# Mutating a minibinder against an archaeal adenine phosphoribosyltransferase

The starting design was a helical minibinder of 67 residues, modelled against adenine phosphoribosyltransferase from a Euryarchaeota archaeon. Every structure and binding outcome here was computed, and none was measured in the laboratory.

Target sequence: MDALSRLRESLSKAPVMWKGDYPYFIHPITDGVPRLEPEILSAVLQLSSKLVEWENIDLVLGIEAMGLPLCAPLSIEASKPLVVARKRSYGLDGEVVIDQTTGYSKGEMYLNDISKDERILILDDVLSTGGTIRSVIDGVKRAGATVVQVITVIEKGPGLAVLQKEMPDIKFDSLIKVEMDGSNITIMD

Starting binder sequence: MTAVEPLRELHRRMTDPSELYNVGYAAAGDPELREVALDFLYQALSLSDESQERDAAEQFIRKARAQ

The binder's helix 2 lay against the target's K19 and G20, while helix 3 reached the target's T101, Y104 and K106. The following loop hydrogen bonded to the target's A65 and K87. Helix 4 ran past the target's Y22, Y24 and F25 and made hydrogen bonds to its D125, T129, T132 and K156.

Each mutant was built on, and compared with, the parent sequence, meaning the best design up to that point.

## The faces of helices 2, 3 and 4

Relative to the parent sequence, E53R made the predicted interaction much weaker. The binder's E53, in helix 4, had rested on the target's Y24, but the mutant could not be placed reliably. Reversing the charge may have been costly because the target's positive K19 lay nearby. The mutation was dropped.

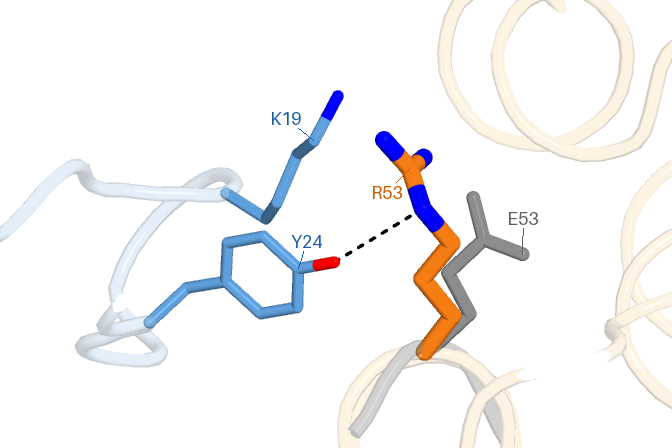
E53R beside the target's K19 and Y24, with the old side chain in gray, the new one in orange and target residues in blue. Only one of the repeated predictions is pictured each time, with dashes for its possible hydrogen bonds; the text follows the consensus of the predictions, so the two can differ.

Checked in silico, Y25N+L38F looked like a downgrade and was discarded. In helix 2, the binder's Y25 had covered the target's G20, which the smaller asparagine only grazed. Position 38, in helix 3, made no lasting contact as either residue, and the binder's F60 now met the target's G20. A broad ring may suit the exposed backbone of a glycine, although the two mutations were not separated.

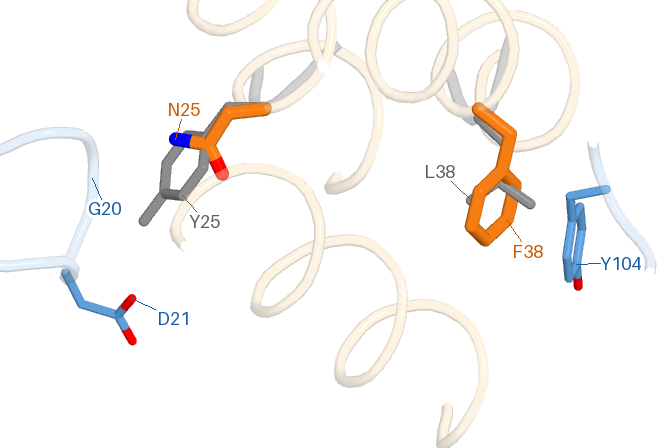
Y25N+L38F with the target's G20, D21 and Y104.

The D55E+A56G mutant was a weaker predicted binder, and the parent sequence stayed. In helix 4, D55 had leaned on the target's Y22 and S128 and hydrogen bonded to its T129. Glutamate kept that bond and added bonds to the backbone of the target's S128 and T129, but left its Y22. Glycine also gave up most of the packing that the binder's A56 had made on that ring. Lost packing, or glycine's tendency to loosen helices, may have outweighed the new bonds.

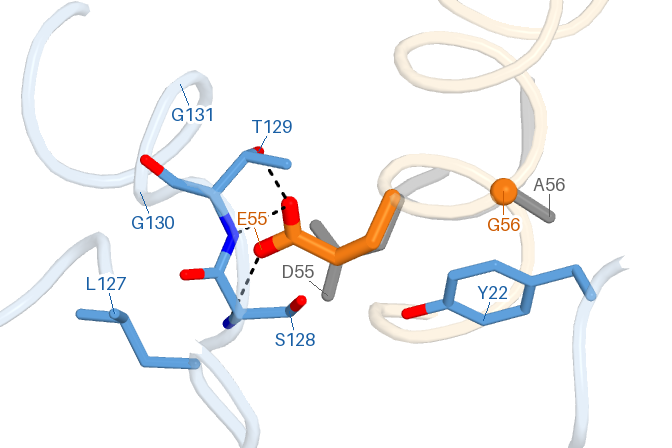
D55E+A56G with the target's Y22 and its L127 to G131 segment.

Y42E+Q43R greatly weakened the modelled interaction and was rejected. In helix 3, Y42 had packed against the target's Y104, while Q43 had no regular partner. The mutant yielded no trustworthy complex. Losing an aromatic contact could have hurt, as could placing arginine near the target's K106.

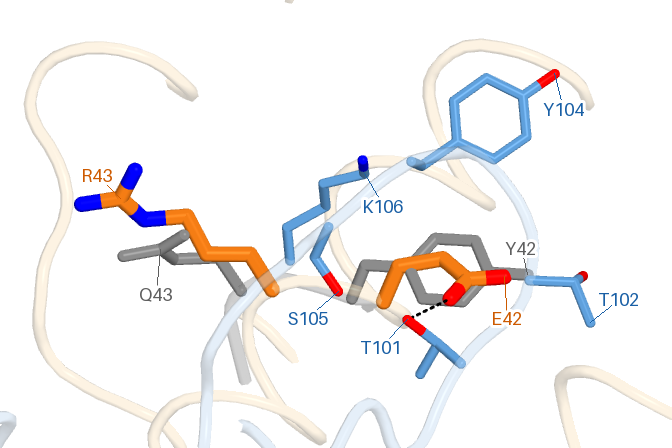
Y42E+Q43R with the target's T102, Y104 and K106.

## Around the target's K87 and Q100

R54M came out of the calculation as a downgrade and was not kept. The binder's R54, in helix 4, had hydrogen bonded to the target's T132 despite sitting near the like charge of its K87. Methionine removed both the charge and the bond, and only brushed the target's K87, Q100 and T132. The polar contact was apparently worth more than relief from repulsion.

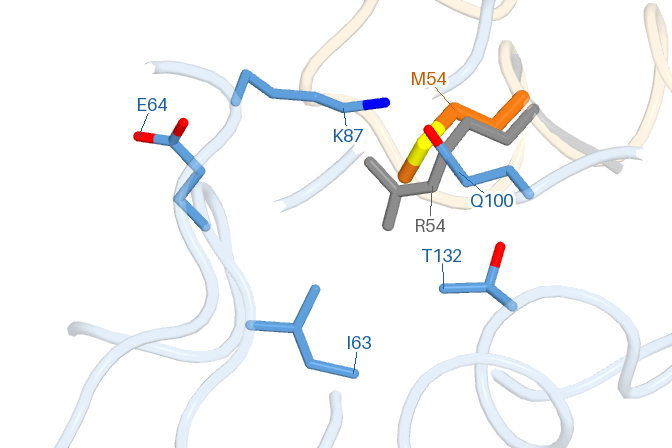
R54M with the target's K87, Q100 and T132.

Set against the parent sequence, Q43M+L45F was predicted to bind more weakly and was set aside. In helix 3, M43 gained packing on the target's Y104 and K106, while F45 traded leucine's contact with the target's T101 for its Q100 and T102. The binder's D39 also gained a hydrogen bond to the target's Y104. These contacts did not explain the decline, a reminder that touching more of a target need not help.

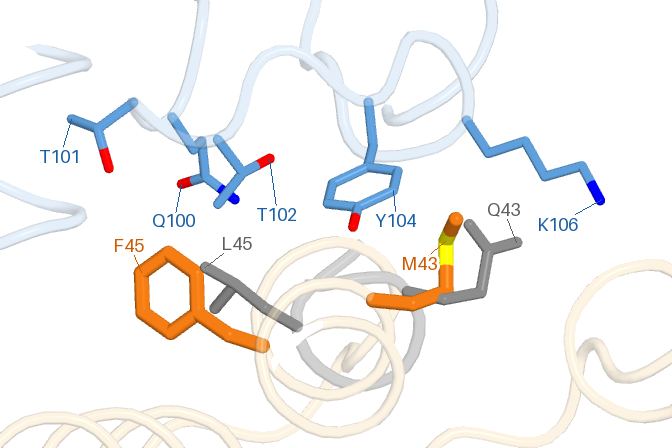
Q43M+L45F with the target's Q100, T101, T102, Y104 and K106.

Y21I+L45K strengthened the predicted interaction and became the parent sequence. In helix 2, isoleucine lost the packing and backbone hydrogen bond that Y21 had made with the target's K19. In helix 3, lysine left the target's T101 and only skimmed its K87 and Q100. The gains lay elsewhere: the binder's E53 moved from the target's Y24 to a salt bridge with its K19, and the binder's Y25 reached the target's D21. Removing the tyrosine may have freed that lysine to pair, but neither mutation was tested alone.

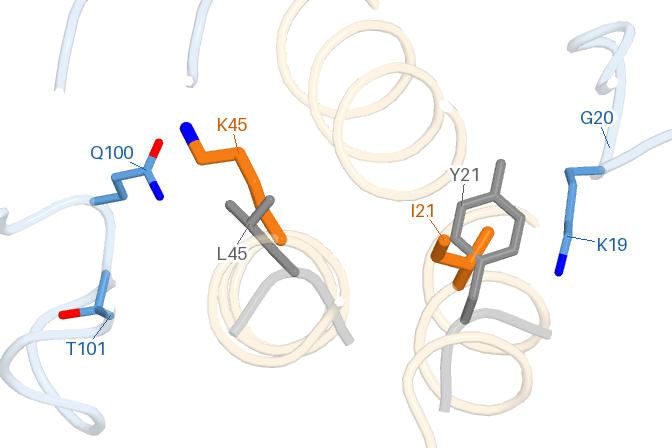
Y21I+L45K with the target's K19, G20, Q100 and T101.

## The binder's loop and helix 4

In the model, E50H looked like an upgrade, and it was carried forward. The loop residue E50 had sat close to the target's D31, one negative charge beside another. Histidine, usually neutral, made only light contact with the target's Y24, T30 and D31. With so little new packing, the benefit probably came from removing repulsion.

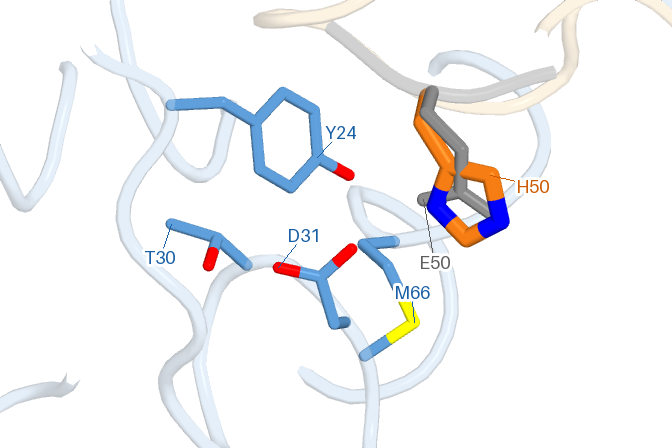
E50H with the target's Y24, T30 and D31.

The D49P+R54K mutant was a weaker binder in the prediction and was abandoned. Proline kept the loop's backbone hydrogen bond to the target's A65 and removed an acid from beside its E64. Lysine at position 54, however, remained near the target's K87 while losing the bond to its T132. This matched R54M and suggested that arginine's long, branched polar tip mattered, though proline may have contributed.

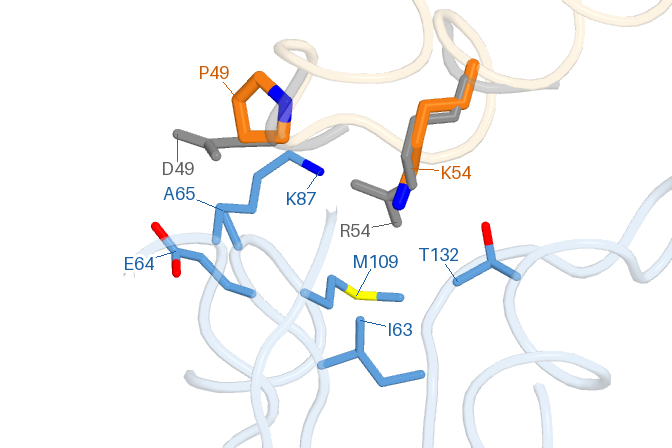
D49P+R54K with the target's E64, A65, K87 and T132.

S48D+D55V left the predicted interaction far weaker and was not retained. The loop's S48 had made a backbone hydrogen bond to the target's K87, and the binder's D55 had nestled against the target's Y22, S128 and T129. No dependable arrangement emerged for the mutant. Valine cannot replace aspartate's side-chain hydrogen bonding and fits helices poorly, but the loop mutation could also have been responsible.

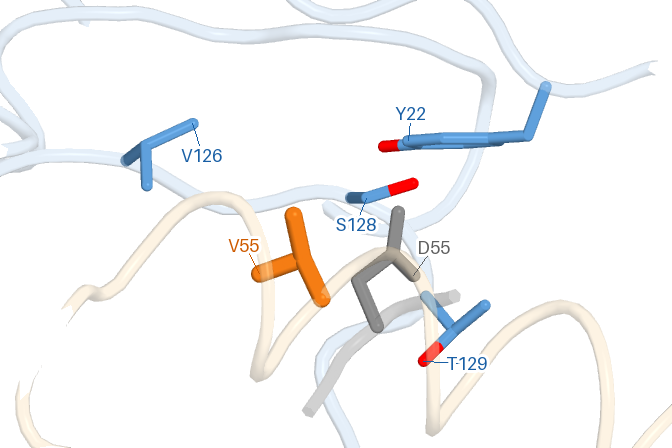
D55V with the target's Y22, V126, S128 and T129.

F60H was computed to be an upgrade and joined the parent sequence. In helix 4, F60 had by now been lying against the target's K19, G20 and Y22. Histidine packed on the target's G20 and D21 and hydrogen bonded to the backbone of its K19. The binder's N22 also gained a bond to the backbone of the target's G20. A ring with polar nitrogens seemed to suit this exposed backbone better than a purely hydrocarbon one.

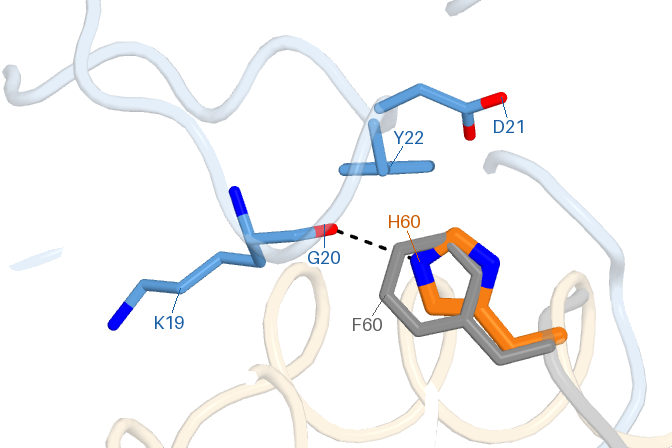
F60H with the target's K19, G20, D21 and Y22.

## The margins and center of the interface

The R13Q+S46N mutant was predicted to bind about as well as the parent sequence, which was retained. Position 13, in helix 1, stayed clear of the target. In helix 3, asparagine preserved serine's hydrogen bond to the target's K87, plausibly because that bond used the binder's backbone.

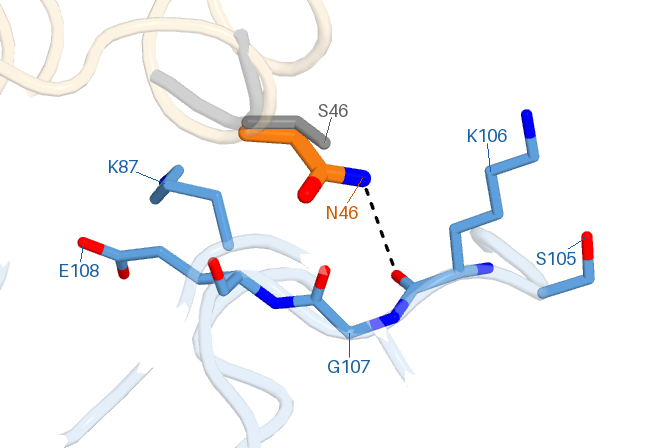
S46N with the target's K87, K106 and G107.

I21Y+D55M made the modelled interaction much weaker and was discarded. The binder's I21 had come to rest on the target's K19, and its D55 had hydrogen bonded to the target's S128 and T129. The mutant had no convincing binding position. Since the starting design had accommodated Y21, the likelier cause was methionine, which like valine lacks a carboxylate, but the pairing left this unproven.

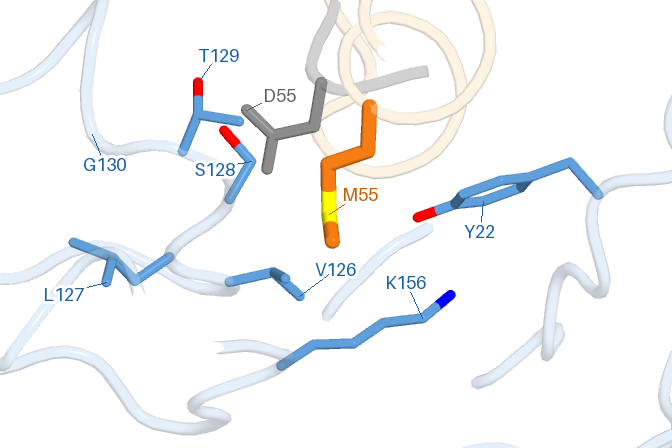
D55M with the target's Y22, S128, T129 and G130.

Evaluated in silico, P6A+H11A looked like an upgrade and was adopted. Neither helix 1 position contacted the target before or after. Elsewhere, the binder's D49 gained a salt bridge and its L47 a backbone hydrogen bond, both to the target's K87, and its D55 reached the backbone of the target's G130. The binder's S18 lost its hydrogen bond to the target's K19. Alanine favors helices, so a steadier fold might account for the gain, but direct contacts could not.

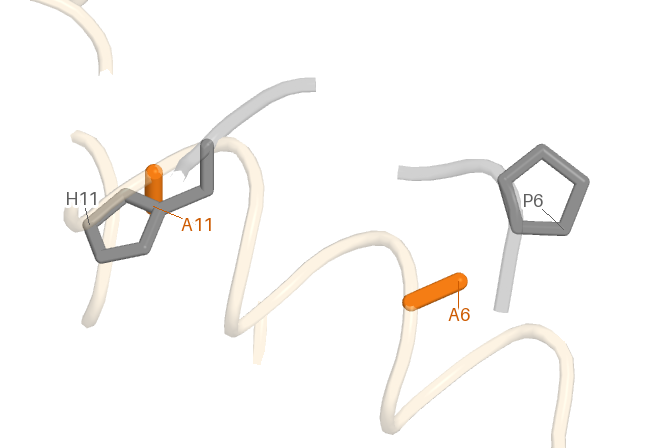
P6A+H11A, with no target residue close enough to be drawn.

The K45Q mutant was an equivalent predicted binder, so lysine stayed. Glutamine packed on the target's Q100, which lysine had hardly reached, and the binder's E58 gained hydrogen bonds to the target's T129 and G131. The even outcome suggested that this helix 3 position did not need a positive charge.

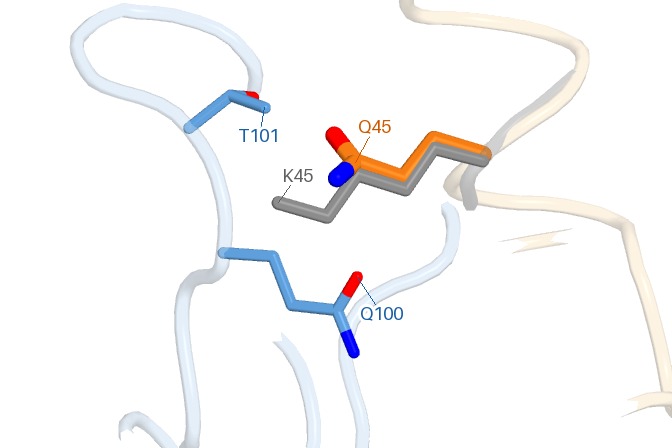
K45Q with the target's Q100 and T101.

## The complete interface

The best design carried P6A+H11A+Y21I+L45K+E50H+F60H. It was predicted to bind far better than the starting design, with a confidently modelled interface.

Final binder sequence: MTAVEALRELARRMTDPSELINVGYAAAGDPELREVALDFLYQAKSLSDHSQERDAAEQHIRKARAQ

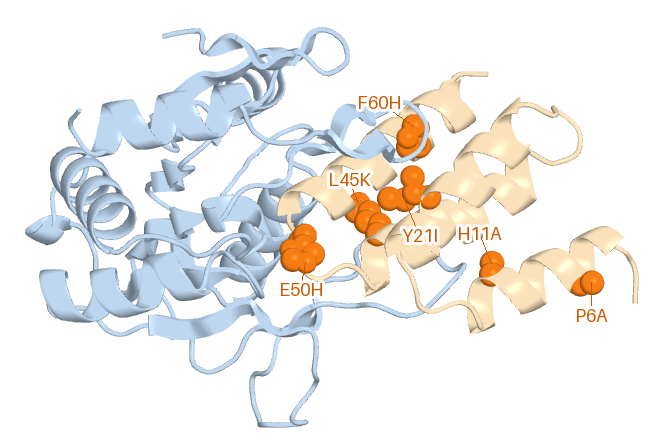
The whole final complex, with the target in pale blue, the binder in pale orange and side chains that differ from the start as orange spheres.

The predictions favored a largely polar helix 4 at the heart of the interface. They preferred an acid at binder position 53 for the target's K19, arginine at 54 for its T132, and aspartate at 55 for its S128 to G130 loop, although position 55 was never mutated alone. The binder's Q52, bonded to the target's F25 and K156, and S51, bonded to its D124 and D125, completed this network but were untested.

Around that center, the predictions favored histidine at binder position 60, against the target's K19 to D21 backbone, and histidine in place of the acid at 50, near the target's D31. Paired mutations gave more tentative support to tyrosines at binder positions 25 and 42, isoleucine at 21, lysine or glutamine at 45, and alanines at 6, 11 and 56. The changes to avoid, by these predictions, were reversing the charge at 53, replacing the arginine at 54, putting a hydrophobic side chain at 55, and adding bulk to helix 3 merely to gain contacts.